# Design review: a nanobody against a Stenotrophomonas DUF4279 protein

The starting design was a nanobody modelled against a DUF4279 domain-containing protein from Stenotrophomonas, with CDR3 lying across the target's strands and CDR2 beside a helix and its adjoining loop. All structures and binding effects described here were inferred by computation, not observed.

Target sequence, possibly a single domain of the protein: MACIRTYVTLRIFSESVDVGMIGELFCLAPTSIRVRNALSSKRFEREGSLWKYSSKDQLESIDPQDHIDWLLSRLSGSEKKFDHLRDAGCVADVFCFLETGEQGGFTMTSLQMGTLCSLGLDLTWDIYRAEVQA

Starting design: EVQLVESGGGLVQPGGSLTLSCAASGFTVSSYQIAWYRQAPGKKRELVAGINSRGSTYYMDSVKGRFTISRDNAKNSVYLQMNSLRAEDTAVYYCARISLDPSRGGLRKHWGQGTLVTVSS

Modelled complex:
Amino acid sequence: MACIRTYVTLRIFSESVDVGMIGELFCLAPTSIRVRNALSSKRFEREGSLWKYSSKDQLESIDPQDHIDWLLSRLSGSEKKFDHLRDAGCVADVFCFLETGEQGGFTMTSLQMGTLCSLGLDLTWDIYRAEVQA
Amino acid sequence: EVQLVESGGGLVQPGGSLTLSCAASGFTVSSYQIAWYRQAPGKKRELVAGINSRGSTYYMDSVKGRFTISRDNAKNSVYLQMNSLRAEDTAVYYCARISLDPSRGGLRKHWGQGTLVTVSS
Repeated sequence: MACIRTYVTLRIFSESVDVGMIGELFCLAPTSIRVRNALSSKRFEREGSLWKYSSKDQLESIDPQDHIDWLLSRLSGSEKKFDHLRDAGCVADVFCFLETGEQGGFTMTSLQMGTLCSLGLDLTWDIYRAEVQA
Repeated sequence: EVQLVESGGGLVQPGGSLTLSCAASGFTVSSYQIAWYRQAPGKKRELVAGINSRGSTYYMDSVKGRFTISRDNAKNSVYLQMNSLRAEDTAVYYCARISLDPSRGGLRKHWGQGTLVTVSS
């Protein structure tokens, strides 16, 4: 695989729940927060708040499996916490960034997929090919 | 083509009941989070209730105990049972398929056209 850069981010979006509640529930410091801004010109910013916990700049691996494992190890045992957030109307996923210079691939193990399933978390892939002309 | 069609709205007296339906086509309703929103005249559209792909339901405080969301996978449909209706429940009700937008960090919503509920005292 010709992966150049990769990272994963747990995203929790809420139209009504206080982002402070999310951080307290998980006992994790978010890597970034976007608080709902009713005055924003951008629709997504007016709709709700976004709580993020990311492997970006926390793990120096170019293997997507390492980033997925990094995140899942920190979410171990959180199934009921995610159920609570969803019961409050939150939407959650794992955002996966991948930049590659060439044709390639990677494996997600059945264990990784099973853990994501038990947490109720989808993977959302954002995949870029490195520019040819640079 | 993803489509959602709401029905079941109408005129009802305070304390009455209505069942709204959301018929989905172009996707399997049990694979996604579906939510009901409402928009009263002159107000912003607000979340009412939702059901996720695992079947868990949630309700905003203003409707909790009065409204019940459910899903019928065989009919590919979601329902909102509304009981003990009040004048402030008057609104156009919309169902939406919900996911996180890959690029913007917000919700991506596919909306129906809406169905009007009028609660007249």

Numbering is sequential along each chain, with no antibody scheme. In CDR3, binder L100 and L107 shared a patch around target F13 and V91, while the loop's backbone hydrogen-bonded to target R11 and R34. CDR2 met target R86, D87, G89 and C117. Binder Y37 and K109 both engaged target E15.

## 1. Positions 29, 33, 54 and 100

The first design changed V to S at position 29, Q to F at 33, R to V at 54 and L to I at 100. Binder V29 had no stable contact, Q33 grazed target C90 and V91, and R54 hydrogen-bonded to the target's C117 backbone. Binder L100 nestled among target R11, F13, V91, A92 and D93.

Predicted affinity fell sharply against the start. The nanobody could not be placed reliably, so no contacts explained the loss and no single substitution could be blamed.

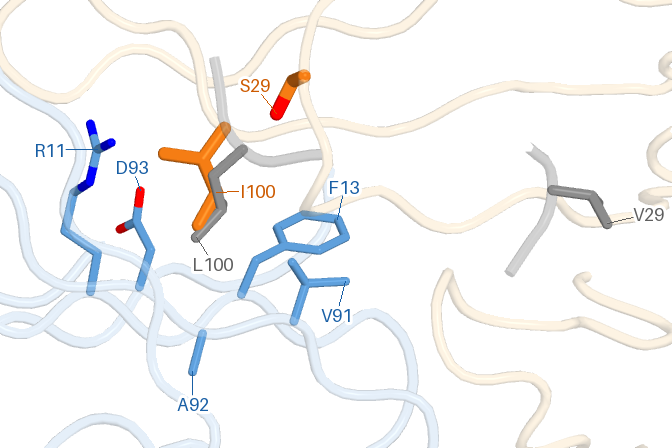
Binder L to I at position 100 and V to S at 29, with old side chains gray, new ones orange and target R11, F13, V91, A92 and D93 blue. The close-ups each come from a single predicted structure, whose polar contacts are dashed; the text counts only contacts that most of the models share.

## 2. Position 58

The substitution was Y to F at position 58 in CDR2, where tyrosine rested against target D87 and G89.

The predicted effect was positive, making this the running best. Phenylalanine kept those contacts and added target A88. Losing the hydroxyl may have let the ring settle more comfortably against the end of the helix.

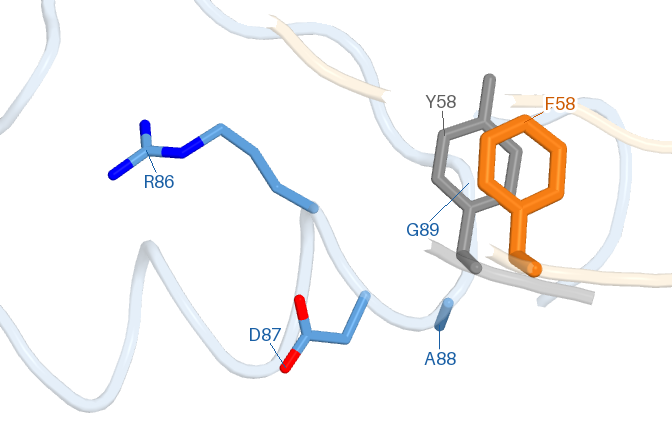
Binder Y to F at position 58, with target R86, D87, A88 and G89.

## 3. Position 105

Next came G to D at position 105 in CDR3, where glycine offered only a backbone hydrogen bond to target R34.

Predicted affinity rose, and the substitution was carried forward. Aspartate kept that bond, formed salt bridges with target R11 and K52, and touched target L50. Its carboxylate probably complemented a basic patch that glycine had left unpaired. Elsewhere, binder R54 gained contacts with target R86, C117 and G120, while binder K109 lost its salt bridge to target E47.

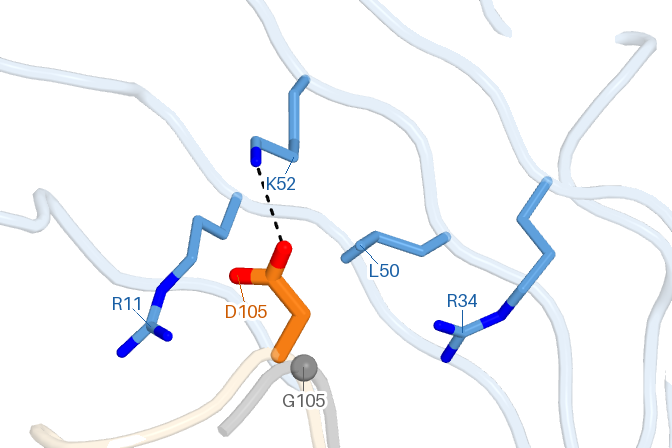
Binder G to D at position 105, with target R11, R34, L50 and K52.

## 4. Position 106

This design changed G to E at position 106, a CDR3 residue that only brushed target F13.

Predicted affinity held steady, and the running best stood. Glutamate formed a salt bridge with target R34, perhaps offset by the cost of desolvating and ordering a flexible side chain.

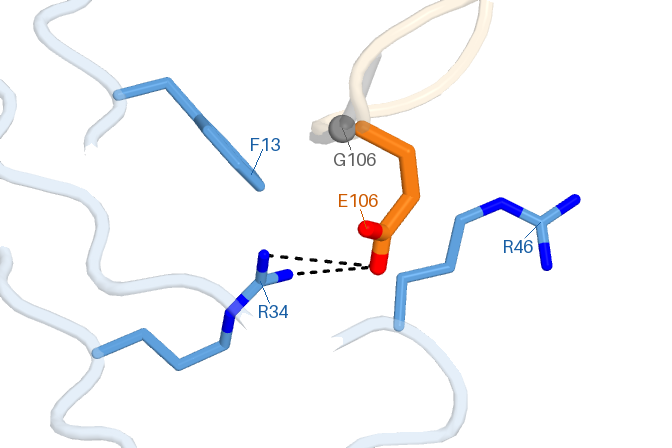
Binder G to E at position 106, with target F13, R34 and R46.

## 5. Positions 33, 58, 99 and 105

The substitutions were Q to R at position 33, F to Y at 58, S to Q at 99 and D to G at 105. Binder Q33 skimmed target G89 through V91, F58 now touched only target G89, and S99 had no lasting partner. Binder D105 paired with target R11 and K52.

The predicted effect was strongly negative. Binder R33 gained a hydrogen bond to the target's C90 backbone, Y58 added target D87, and Q99 stayed unengaged. Losing the aspartate's salt bridges was the likeliest cause, though it was not isolated here.

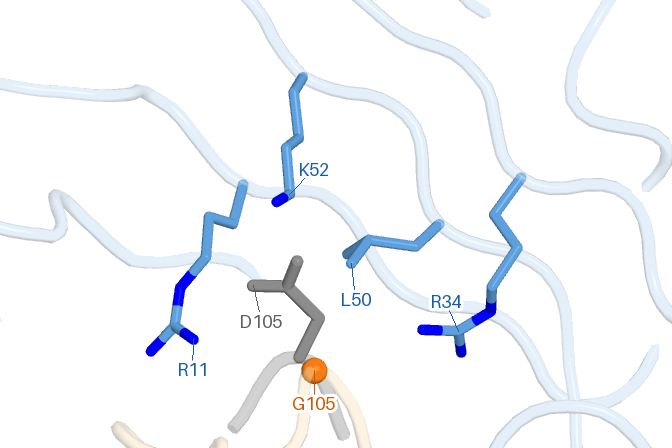
Binder D to G at position 105, with target R11, R34, L50 and K52.

## 6. Positions 58, 102, 104 and 105

Here F to Y at position 58 accompanied P to L at 102, R to K at 104 and D to G at 105. In that order, the old residues touched target G89, T124, R11 (through the binder's backbone) and the R11 and K52 patch.

Predicted affinity fell steeply. Binder Y58 lay against target A88 and G89, and L102 still met target T124, but K104 lost its bond to target R11. The salt bridges at position 105 vanished again, suggesting a cause shared with design 5.

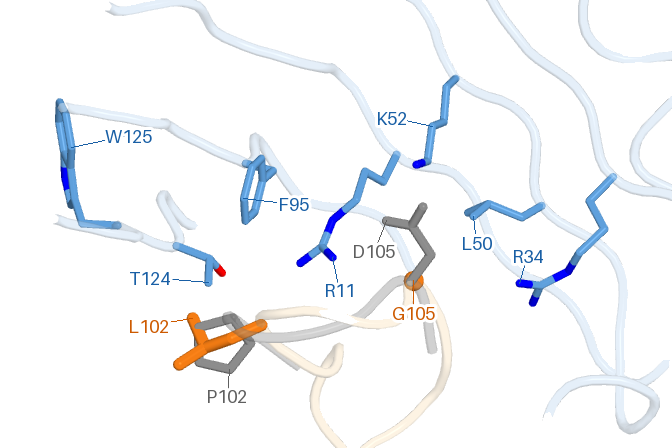
Binder D to G at position 105 and P to L at 102, with target residues including R11, R34, K52 and T124.

## 7. Position 54

The design substituted R to Q at position 54 in CDR2. Arginine touched target G120 and the like-charged R86, and hydrogen-bonded to the target's C117 backbone.

The predicted effect was neutral, so arginine stayed. Glutamine retained only the hydrogen bond; relief from repulsion may have balanced the lost packing.

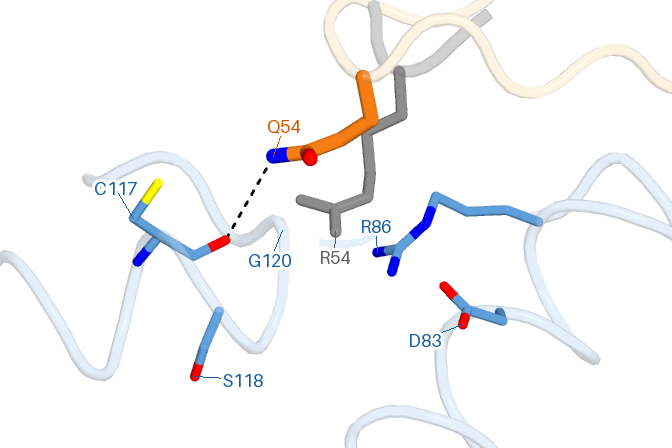
Binder R to Q at position 54, with target residues including R86, C117 and G120.

## 8. Positions 52, 58, 99 and 106

This design combined N to Y at position 52, F to Y at 58, S to Q at 99 and G to E at 106. Binder N52 and G106 made glancing contact with target R86 and F13, respectively. Binder F58 sat against target G89, and binder S99 had no consistent contact.

Predicted affinity rose, and all four substitutions entered the running best. Binder Y52 leaned on target R86 and hydrogen-bonded to the target backbone at R86 and C90. Binder Y58 added target D87, Q99 remained free, and E106 paired with target R34 near the like-charged E47. Binder R54 lost its bond to target C117. The longer reach of Y52 was a plausible source of the gain, but it was not isolated.

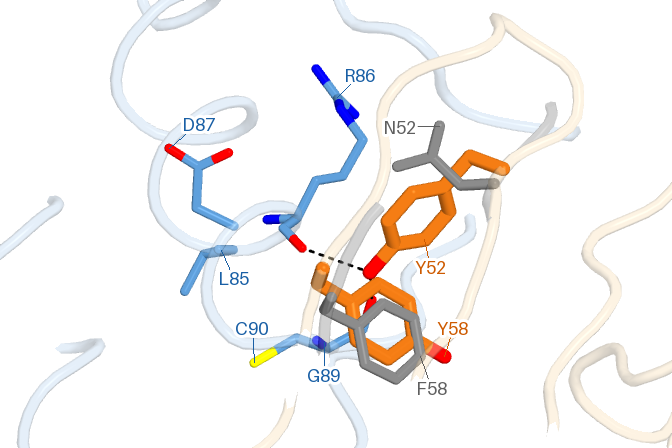
Binder F to Y at position 58 and N to Y at 52, with target L85, R86, D87, G89 and C90.

## 9. Positions 33, 58, 100 and 104

The changes were Q to R at position 33, Y to S at 58, L to F at 100 and R to D at 104. Binder Q33 grazed target V91, Y58 covered target D87 and G89, and L100 occupied the patch around target F13. The backbone of binder R104 bonded to target R11.

Together they had a negative predicted effect. Binder R33 bonded to the target's G89 backbone, F100 added target L50, and D104 kept the backbone bond. However, binder S58 lost target G89, and binder D101 lost its bond to target R11. The missing ring at 58 or extra bulk at 100 may have outweighed the gains.

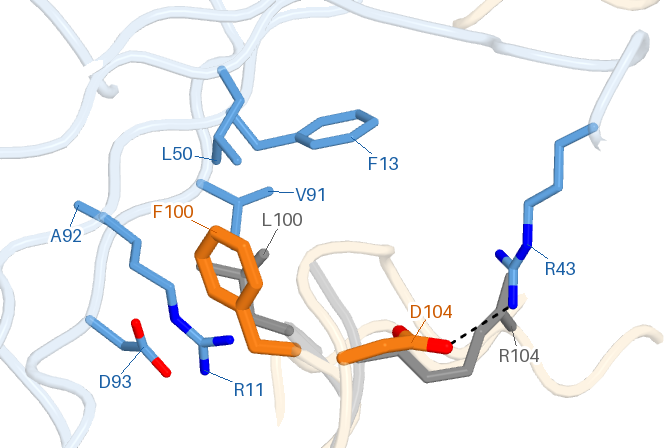
Binder L to F at position 100 and R to D at 104, with target residues including R11, F13, L50 and V91.

## 10. Position 58

Y to R at position 58 replaced the ring lying over target D87 and G89.

A large fall in predicted affinity followed. Arginine touched target G89 and bonded to its backbone, but formed no salt bridge with target D87. Binder Y37 lost target E15, and binder R54 no longer rested on target R86, suggesting a wider shift in the interface.

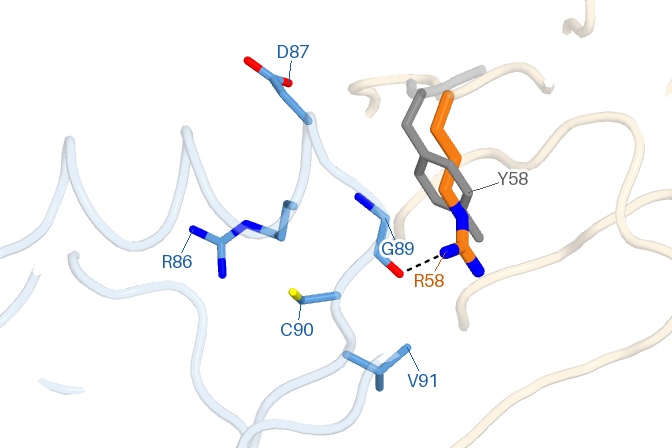
Binder Y to R at position 58, with target R86, D87, G89, C90 and V91.

## 11. Positions 54, 58, 98 and 101

This design made R to Q at position 54, Y to A at 58, I to L at 98 and D to G at 101. Binder R54 lay against target R86, Y58 covered target D87 and G89, and I98 brushed target V91. The backbone of binder D101 bonded to target R11.

Predicted affinity fell far below that of the running best. Binder G101 kept the backbone bond, but Q54 scarcely reached target R86, A58 retained only target D87, and L98 disengaged. Binder L100 also lost target A92. The cumulative loss of packing probably mattered.

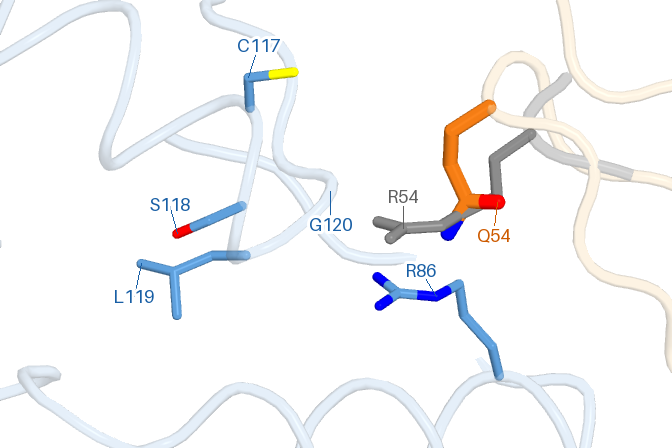
Binder R to Q at position 54, with target R86 and C117 through G120.

## 12. Position 106

E to D at position 106 shortened the side chain that paired with target R34.

Predicted affinity was essentially unchanged, and glutamate was kept. Aspartate gave up the salt bridge and settled against target F13 and the like-charged E47. As in design 4, that bridge appeared to add little.

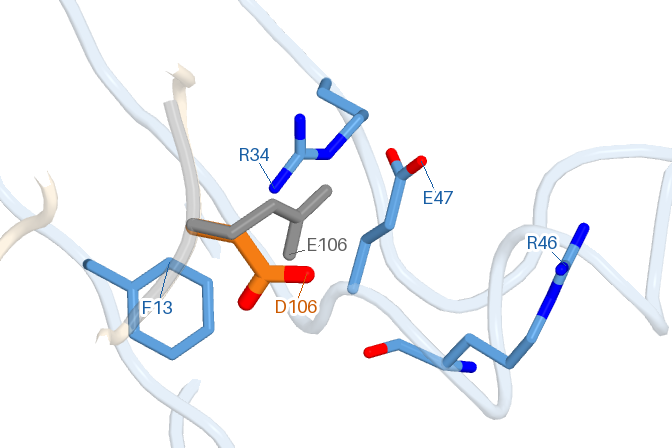
Binder E to D at position 106, with target F13, R34, R46 and E47.

## 13. Position 105

The substitution was D to I at position 105, where aspartate engaged target R11, R34, L50 and K52.

The predicted effect was large and negative. Isoleucine preserved the backbone bond to target R34 and the contact with target L50, but not the salt bridges. This pointed to charge as the aspartate's main contribution.

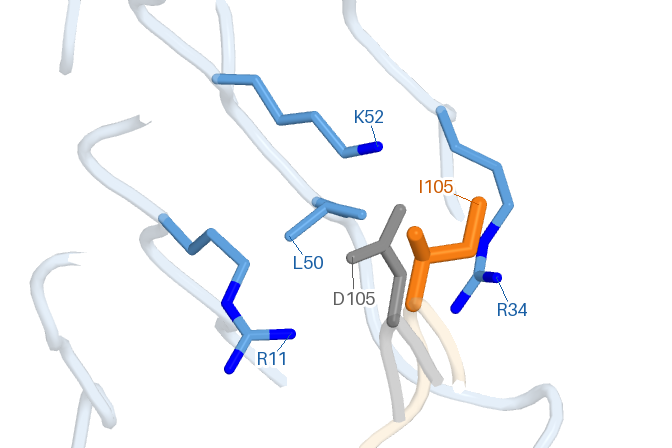
Binder D to I at position 105, with target R11, R34, L50 and K52.

## 14. Position 54

R to Q at position 54 recurred, now alongside binder Y52, with the old arginine resting against target R86.

Predicted affinity stayed level, leaving the running best in place. Glutamine hardly contacted target R86, again suggesting an even trade between packing and repulsion.

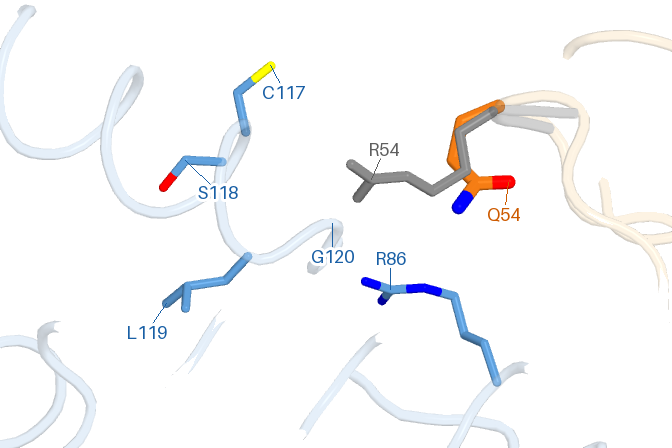
Binder R to Q at position 54, with target R86 and C117 through G120.

## 15. Position 52

Y to H at position 52 replaced the ring that hydrogen-bonded to the target backbone at R86 and C90.

The predicted effect was negligible, and tyrosine remained. Histidine kept the bond and packing at target R86 but lost target C90, while binder R54 regained its bond to target C117. A smaller polar ring apparently sufficed.

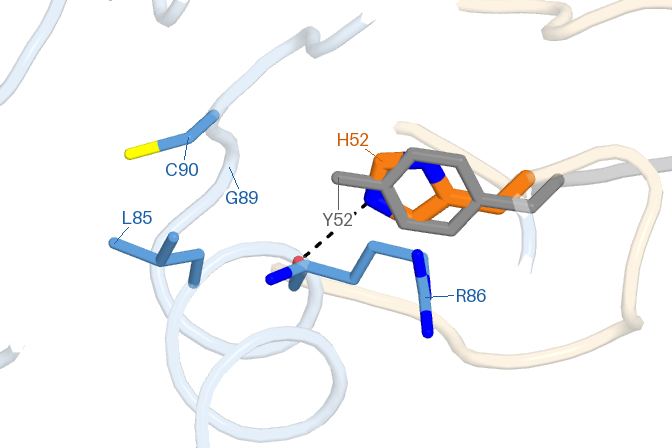
Binder Y to H at position 52, with target L85, R86, G89 and C90.

## 16. Position 58

This design changed Y to K at position 58, where tyrosine contacted target D87 and G89.

Predicted affinity fell heavily. Lysine touched only target G89. Binder R54 traded packing against target R86 for a bond to target C117, and binder Y37 again lost target E15. As with arginine, a flexible cation seemed a poor replacement for a flat ring.

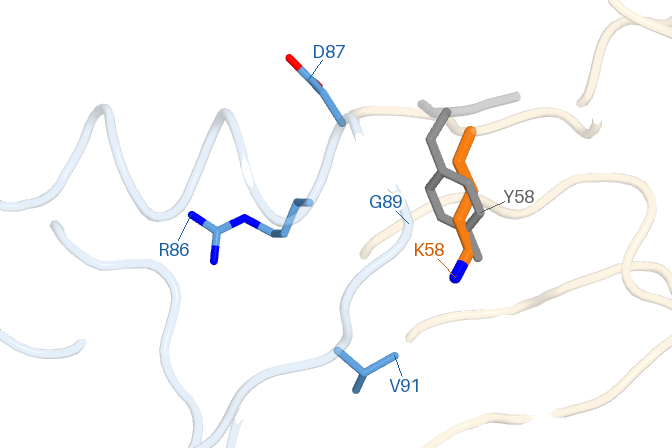
Binder Y to K at position 58, with target R86, D87, G89 and V91.

## 17. Position 100

L to D at position 100 altered the residue seated among target R11, F13, V91, A92 and D93.

The substitution had a strongly negative predicted effect. Aspartate hydrogen-bonded to target T124 but lost the leucine's packing and sat close to target D93. Binder D101 also lost its bond to target R11. Placing a carboxylate on a largely nonpolar patch beside another acid was probably costly.

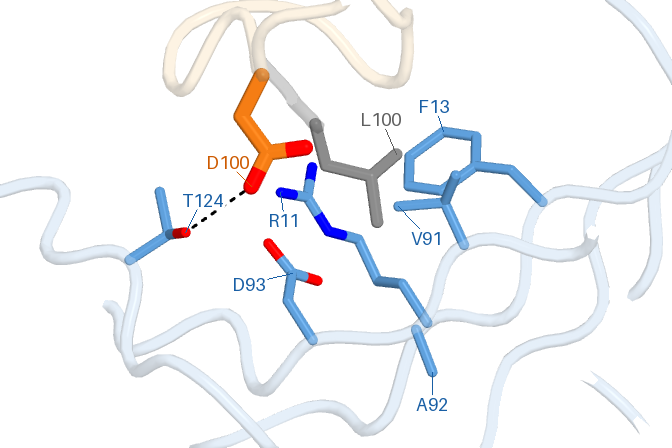
Binder L to D at position 100, with target R11, F13, V91, A92, D93 and T124.

## 18. Positions 52, 98, 105 and 106

The substitutions were Y to N at position 52, I to V at 98, D to G at 105 and E to G at 106. Binder Y52 bonded to target R86 and C90, and I98 skimmed target V91. The two acids paired with target R11, K52 and R34.

Predicted affinity fell by a wide margin. Binder N52 and G106 made only faint contacts, V98 had no regular partner, and G105 kept just its backbone bond to target R34. Earlier designs implicated the loss of binder D105, though the other changes may have contributed.

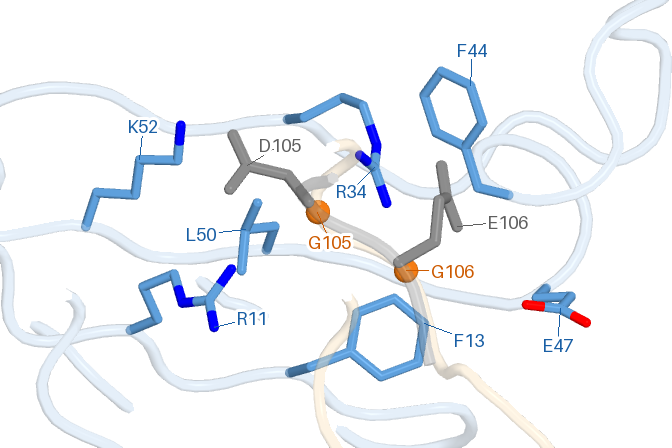
Binder D to G at position 105 and E to G at 106, with target residues including R11, R34, E47 and K52.

## The best design and what the predictions favored

Design 8 was the best overall, with a confidently modelled interface and predicted affinity far above the start. It carried N to Y at position 52, S to Q at 99, G to D at 105 and G to E at 106.

Final design: EVQLVESGGGLVQPGGSLTLSCAASGFTVSSYQIAWYRQAPGKKRELVAGIYSRGSTYYMDSVKGRFTISRDNAKNSVYLQMNSLRAEDTAVYYCARIQLDPSRDELRKHWGQGTLVTVSS

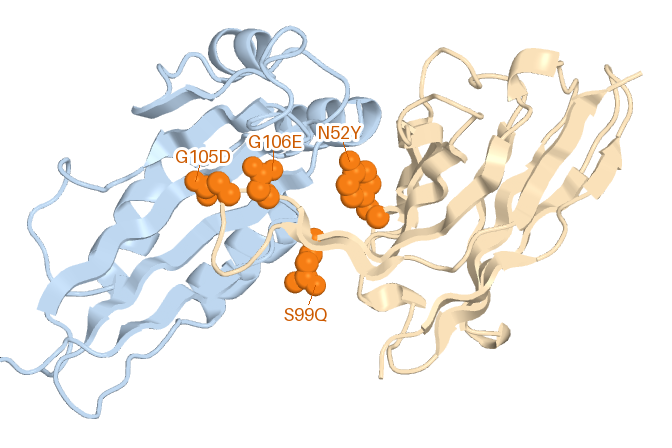
The final complex, with the target pale blue, the binder pale orange and side chains that differ from the start as orange spheres.

In CDR3, the predictions favored aspartate at binder position 105, facing target R11 and K52, and leucine at 100, on the patch around target F13 and V91. Other nonpolar residues at 100 appeared only in combinations, so their own effects remained unknown.

In CDR2, they favored an aromatic ring at binder position 58, where phenylalanine beat tyrosine in the only isolated comparison. At 52, a hydrogen-bonding ring, tyrosine or histidine, suited the target backbone at R86. Binder positions 54 and 106 tolerated the single substitutions tried, while Y37, L107 and K109 made contacts but were never varied.

The clearest things to avoid, by prediction, were removing the negative charge at binder position 105, introducing one at 100, and replacing the ring at 58 with arginine or lysine.